# A minibinder against the ferric uptake regulation protein

A loop phenylalanine stood out on the ferric uptake regulation protein from Bacteroidota, offering its ring to both the first and second helices of a 94-residue minibinder. All structures and outcomes described here were computed: they express the predicted quality of the interface, and no experiment supports them.

Target sequence: MAIDSKDKYTFDDYRKFFHQILDENKLKKTSERFNILREIYETDGHFNADTLFKNLRRKKYTVSKTTIYNTLELLESFQLIVKHHFGYNFAQYEKYDNKQPHDHIVIEDTGELFEFKLKFPQNIIKAMEEKYNISITHHSLTLYAKKNNSYHHSPSIDTSDE

Starting binder sequence: LTEDDRAVLRHFRDDLEALVERFRAAVYKYDTAAERRALFERYEEWILGLLEEVEADDEFTAELKEQARRDYEEVKQLLRDAYEEGMEELARRQ

Modelled complex:
Amino acid sequence: MAIDSKDKYTFDDYRKFFHQILDENKLKKTSERFNILREIYETDGHFNADTLFKNLRRKKYTVSKTTIYNTLELLESFQLIVKHHFGYNFAQYEKYDNKQPHDHIVIEDTGELFEFKLKFPQNIIKAMEEKYNISITHHSLTLYAKKNNSYHHSPSIDTSDE
Amino acid sequence: LTEDDRAVLRHFRDDLEALVERFRAAVYKYDTAAERRALFERYEEWILGLLEEVEADDEFTAELKEQARRDYEEVKQLLRDAYEEGMEELARRQ
């Protein structure tokens, strides 16, 4: 994907790419779809269909949730956004962005989410690039954990062979 | 059902099934029946919450909501099956 190599993409960059996607898939270029794209571009961090809908309605744009879901599906399929199943809510999305931390820790019993950035050792990256004759552009890592506290560490719990 | 409705239902089903898969991966990491039951009850609440969000949404048709409830009932059974498999595994450890 060509947009990975830029320091920052403008909305016009995103609009041109989306325009091409709509053309290639013989889909109508509606103001509703481009308003959704603009709202996504202007959103920092995670969002879902409900938050997009509420924000667009607040700005007095005509939009349907069904069109939002359709647009999210399309943007995900072309890797302009990334879908996560983190917590107890509907799936969360974020813009694809190589400059921001994309690594996550999910606490399985509470749904708490922590963000961090893992720096891969350069020698591992170079070895893989050489072996497969590729250029590695990004990674995404999700760690799953359970909470530690005194209620979870009774002797009977901790003596399990597994 | 319109194609846009089907897109909503695909996302809904995907979100429900992702929770079941996360439960399947997580349940074996807990060593007591009480912990596994608590986890199962949490995930039951989460999948029900997703259905309640759909059912409360005035943007969706009755037909869409009816299908969402059918999908929910199927996934609810998948979650219970996964829980029962986990409890059977725990019993075999003892």

That phenylalanine, F90, lay in the target loop running from H85 to A91. The binder also reached the target helix bearing K65, Y69 and E73, and a loop around E108. Each variant was made from the template, meaning the best design so far, and compared with it.

## Y43L

Y43, in the binder's second helix, hydrogen-bonded to the backbone of target E108. With leucine there, the variant ranked lower and was set aside.

L43 made no lasting contact, and the salt bridge from binder K29 to target E108 disappeared, along with some packing by binder L39 and W46. Leucine lacks tyrosine's reach and hydroxyl, which probably held this region together.

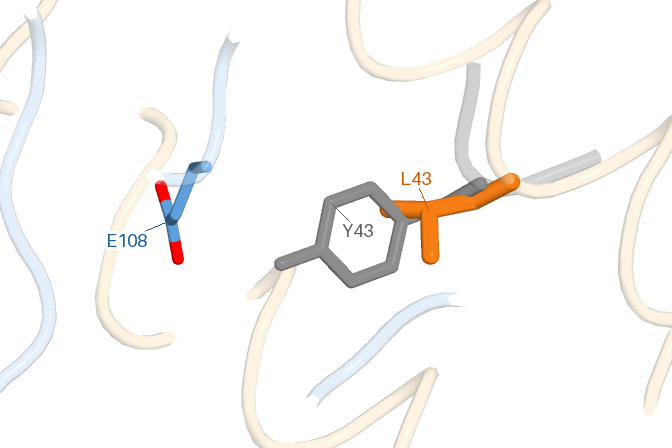
Binder substitution Y43L is shown beside target E108, with the old side chain gray, the new one orange and target residues blue. In every panel, a dashed line is a polar contact in that particular model; the text counts only contacts that most of the models share.

## R22P

Proline replaced R22 in the binder's first helix, where arginine had hydrogen-bonded to the backbone of target F86 and rested against G87 and Y144. Computed binding went down, and the template was kept.

The variant could not be placed reliably on the target. Proline removed the long polar side chain and may also have distorted the helix.

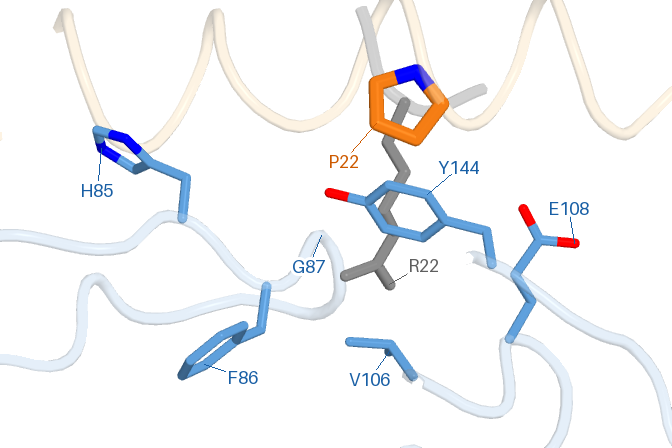
Binder substitution R22P is shown with target F86, G87 and Y144.

## D14E and D57S

D14, in the binder's first helix, formed a salt bridge with target K83 and a hydrogen bond with H85, while binder loop residue D57 paired with target K65. Together, the substitutions were predicted to be damaging, and neither was retained.

E14 kept its salt bridge but lost the hydrogen bond, and S57 touched K65 without a complementary charge. Binder K29 also lost its bridge to target E108. This variant alone could not apportion the cost.

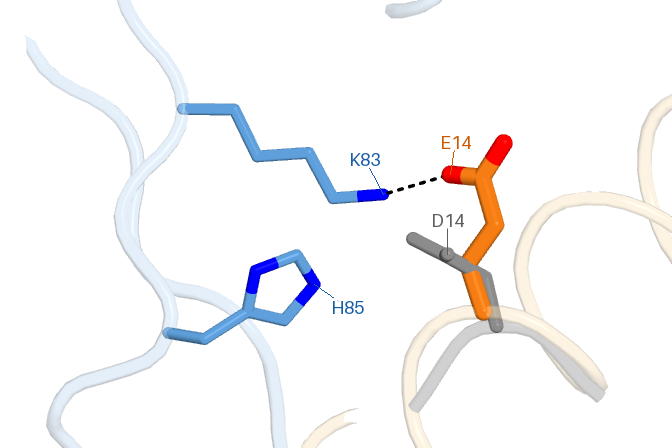
Binder substitution D14E is shown with target K83 and H85.

## E59Y

Binder loop residue E59 lay against target F53 and K65. The tyrosine variant underperformed in silico and was dropped.

Y59 retained only the contact with F53. An acidic side chain probably suited the neighborhood of a lysine better than a neutral ring did.

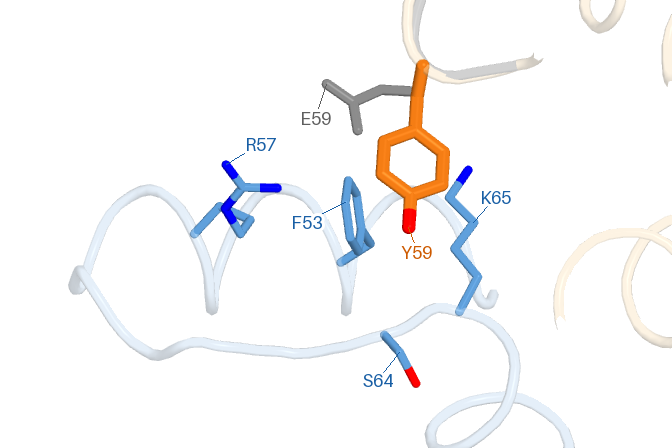
Binder substitution E59Y is shown near target F53, R57 and K65, with the old binder superimposed on the new pose.

## R22Y

Tyrosine took the place of binder R22, which had contacted target F86, G87 and Y144. This variant ranked lower, leaving the template unchanged.

Y22 hydrogen-bonded to the backbone of target H85 and packed against H85 and Y144, but binder D15 lost its hold on target F90 and A91. Accommodating the rigid ring may have shifted the first helix, so that a new local bond came at a cost elsewhere.

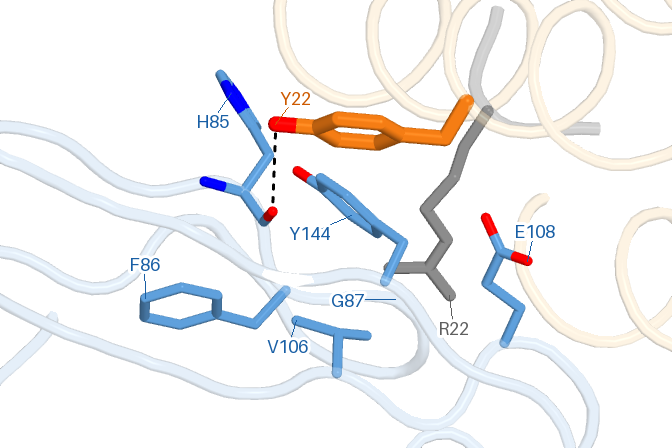
Binder substitution R22Y is shown with target H85, F86, G87 and Y144.

## Y28Q and L50F

Y28, in the binder's first helix, had no consistent target contact, whereas L50, in the second, sat against target N89 and F90. The pair was predicted to be tolerated, ranking about level with the template, and was not carried forward.

Q28 likewise found no partner, and F50 added target Y88 to the existing contacts. There seemed to be room for a larger hydrophobic side chain, though no net benefit appeared in this pairing.

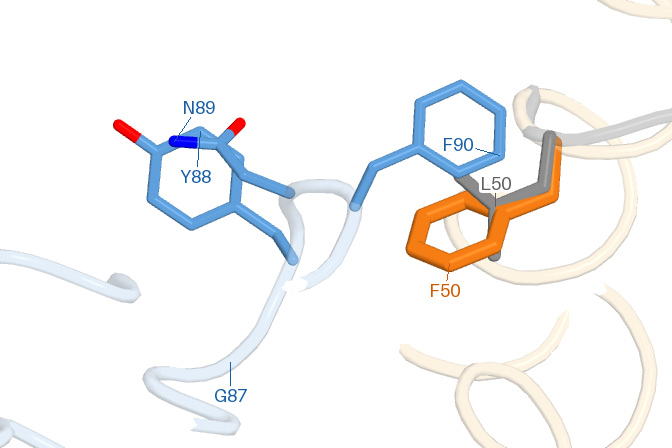
Binder substitution L50F is shown with target Y88, N89 and F90.

## R22D

Aspartate reversed the charge of binder R22, the partner of target F86, G87 and Y144. Computed binding fell sharply, and the template stayed.

No dependable bound arrangement emerged. Aspartate's short side chain cannot donate arginine's hydrogen bonds, and it may also have been repelled by nearby target E108.

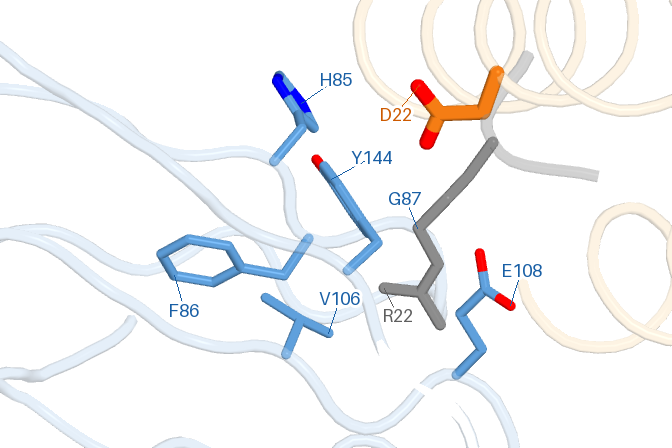
Binder substitution R22D is shown with target F86, G87, E108 and Y144.

## D15G and A26E

Both substitutions fell in the binder's first helix. D15 hydrogen-bonded to target H85 and the A91 backbone and packed against F90 and A91, while binder A26 touched target E108. The variant ranked far lower and was discarded.

Its position on the target was uncertain. Glycine could have removed an anchor and loosened the helix, and glutamate could have brought like charges together, but neither effect was tested alone.

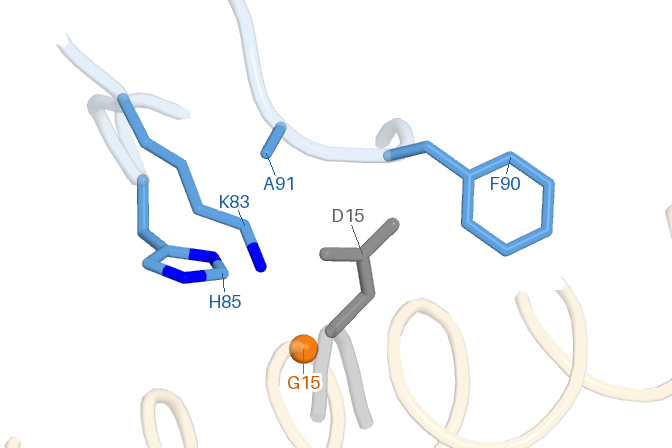
Binder substitution D15G is shown with target H85, F90 and A91.

## A25R and E53K

A25, in the binder's first helix, had no regular partner, and E53, in the second, leaned on target F90. The variant outperformed the template in silico and replaced it, carrying both substitutions forward.

K53 still met F90 and added a hydrogen bond to target N89, while R25 only grazed target E108 and Y144. Binder R22 gained packing against target V106, as did binder W46 against target D109. The new bond or the added positive charge near an acidic loop may have helped, but neither substitution could be credited separately.

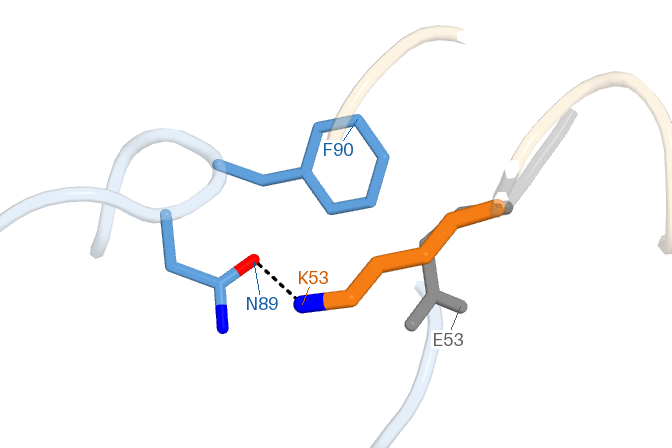
Binder substitution E53K is shown with target N89 and F90.

## W46M

W46, in the binder's second helix, covered target Y88, D109, T110 and G111. Methionine was predicted to be damaging and was not adopted.

M46 reached only Y88. Binder Y43 lost its hydrogen bond to target E108, and binder R22 lost packing against target V106 and E108. New polar contacts from binder H11, D15 and R42 did not compensate, suggesting that the broad indole ring supported the surrounding interface.

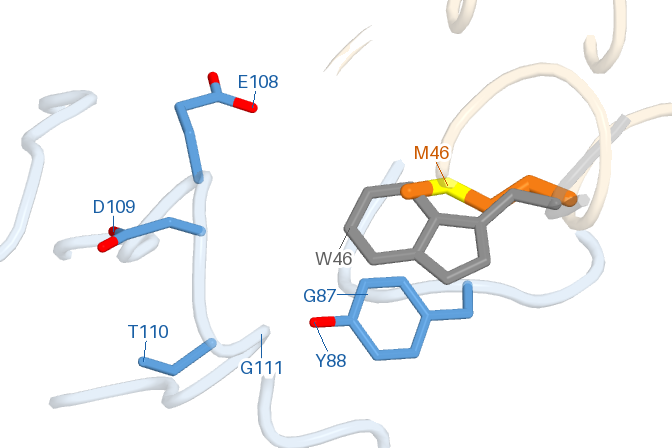
Binder substitution W46M is shown with target Y88, D109, T110 and G111.

## L39H and E59Y

L39, in the binder's second helix, touched target D109. In this template, binder E59 formed a salt bridge with target R57 besides meeting F53 and K65. Computed binding went down with the pair, so neither was kept.

H39 made no persistent contact, and Y59 again touched only F53. Binder R22 and W46 also lost some packing. E59Y had already ranked lower alone and probably contributed, leaving the effect of L39H unresolved.

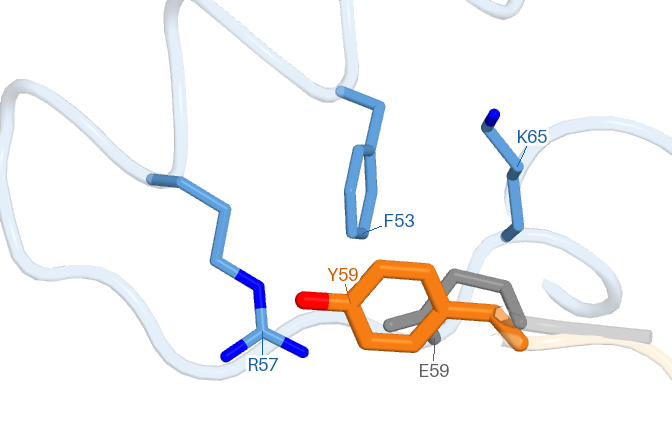
Binder substitution E59Y is shown with target F53, R57 and K65.

## H11S

H11, in the binder's first helix, packed against target Y69 and E73 and hydrogen-bonded to Y93. Serine was predicted to be advantageous, and this variant became the template.

S11 kept only Y69, but binder A7 gained packing against that ring and binder D4 against target T67, while binder W46 lost touch with target D109. The smaller side chain may have let the start of the helix settle closer, outweighing the lost hydrogen bond.

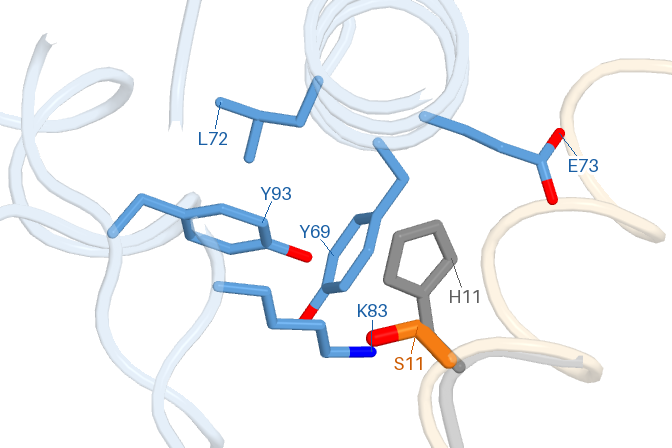
Binder substitution H11S is shown with target Y69, E73 and Y93.

## D14E

Binder D14, still paired with target K83 and hydrogen-bonded to H85, was lengthened to glutamate. Computed binding was essentially unchanged, and the template kept aspartate.

E14 preserved the salt bridge without the hydrogen bond, so that bond appeared dispensable. This pointed to D57S as the likelier cost in the earlier pair, although the template had since changed.

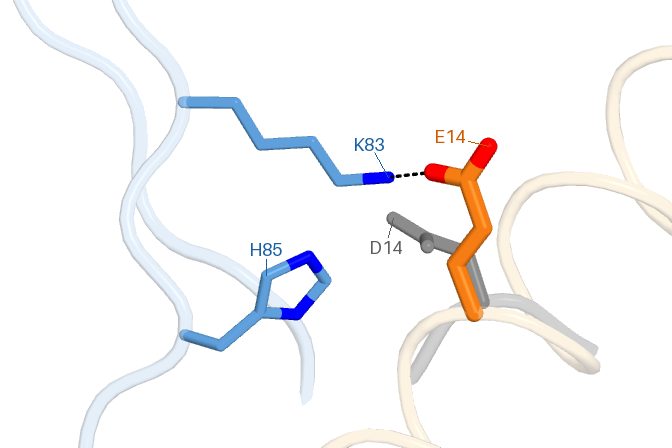
Binder substitution D14E is shown beside target K83 and H85.

## R10K and R22N

In the binder's first helix, R10 formed a salt bridge with target E73, and R22 now hydrogen-bonded to the target G87 backbone and lay against V106 and E108. The variant underperformed by a wide margin in silico and was set aside.

K10 held no stable contact, and N22 merely brushed target H85, G87 and E108. Binder D4, D14 and F60 also lost contacts, though binder R25 settled against target Y144. Both replacements probably lacked arginine's reach, but their shares of the loss were unknown.

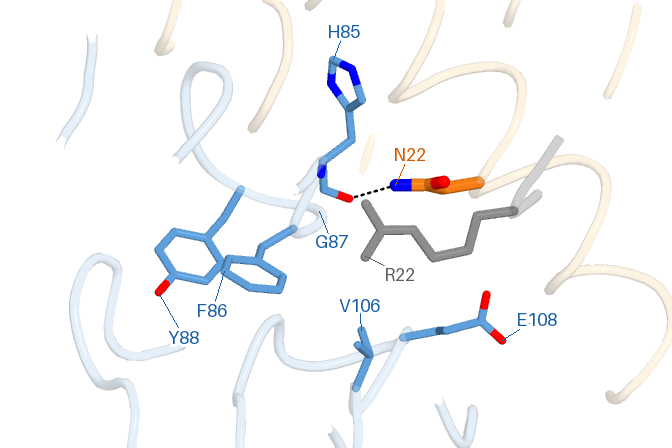
Binder substitution R22N is shown with target H85, G87, V106 and E108.

## A7L and R22Y

A7, in the binder's first helix, nestled against target Y69 and N70, while binder R22 engaged target G87, V106 and E108. The combination was predicted to be severely damaging, and the template stood.

No trustworthy complex was available to explain the result. R22Y had been less costly alone on an earlier template, so leucine may have added crowding against the target helix.

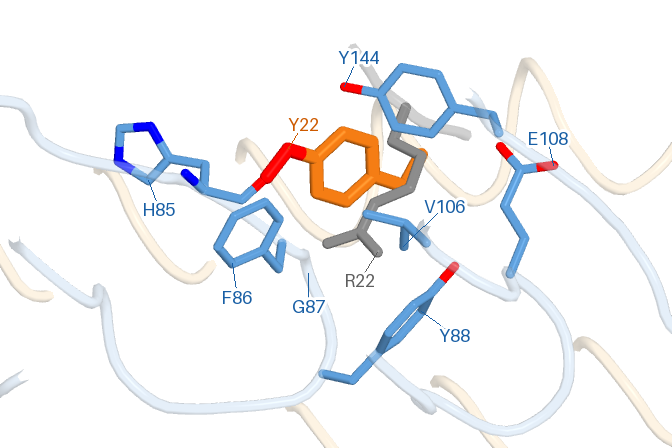
Binder substitution R22Y is shown with target G87, V106 and E108.

## The final design: H11S, A25R and E53K

The best design overall carried H11S, A25R and E53K. It ranked far higher than the start, and its interface was predicted with confidence.

Final binder sequence: LTEDDRAVLRSFRDDLEALVERFRRAVYKYDTAAERRALFERYEEWILGLLEKVEADDEFTAELKEQARRDYEEVKQLLRDAYEEGMEELARRQ

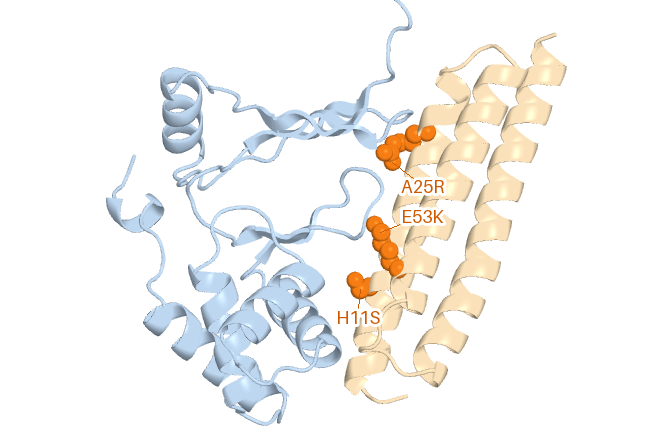
The final complex is shown with the target pale blue, the binder pale orange and the side chains changed by H11S, A25R and E53K as orange spheres.

## What this target wants from a binder

Between the target's H85 and E108 loops, the predictions favored a long, flexible, positive side chain at binder position 22: every variant that replaced arginine ranked lower. Around target E108 to G111, they favored the broad ring of binder W46 and the hydrogen-bonding tyrosine Y43 over methionine and leucine.

Against target Y69, a small serine was preferred at binder position 11, with alanine nearby at 7. Around target F90, the best model used binder D15, a hydrophobic residue at 50 and K53, whose benefit was seen only together with R25. Charge pairing completed the interface, with either acid at binder position 14 facing target K83, binder R10 facing target E73, and binder D57 and E59 facing target K65 and R57.

The predictions argued against replacing R22, shrinking Y43 or W46, or trading the acid at 59 for tyrosine. Paired substitutions gave more tentative warnings against bulk at binder position 7, lysine at 10, glycine at 15, an acid at 26 and loss of charge at 57.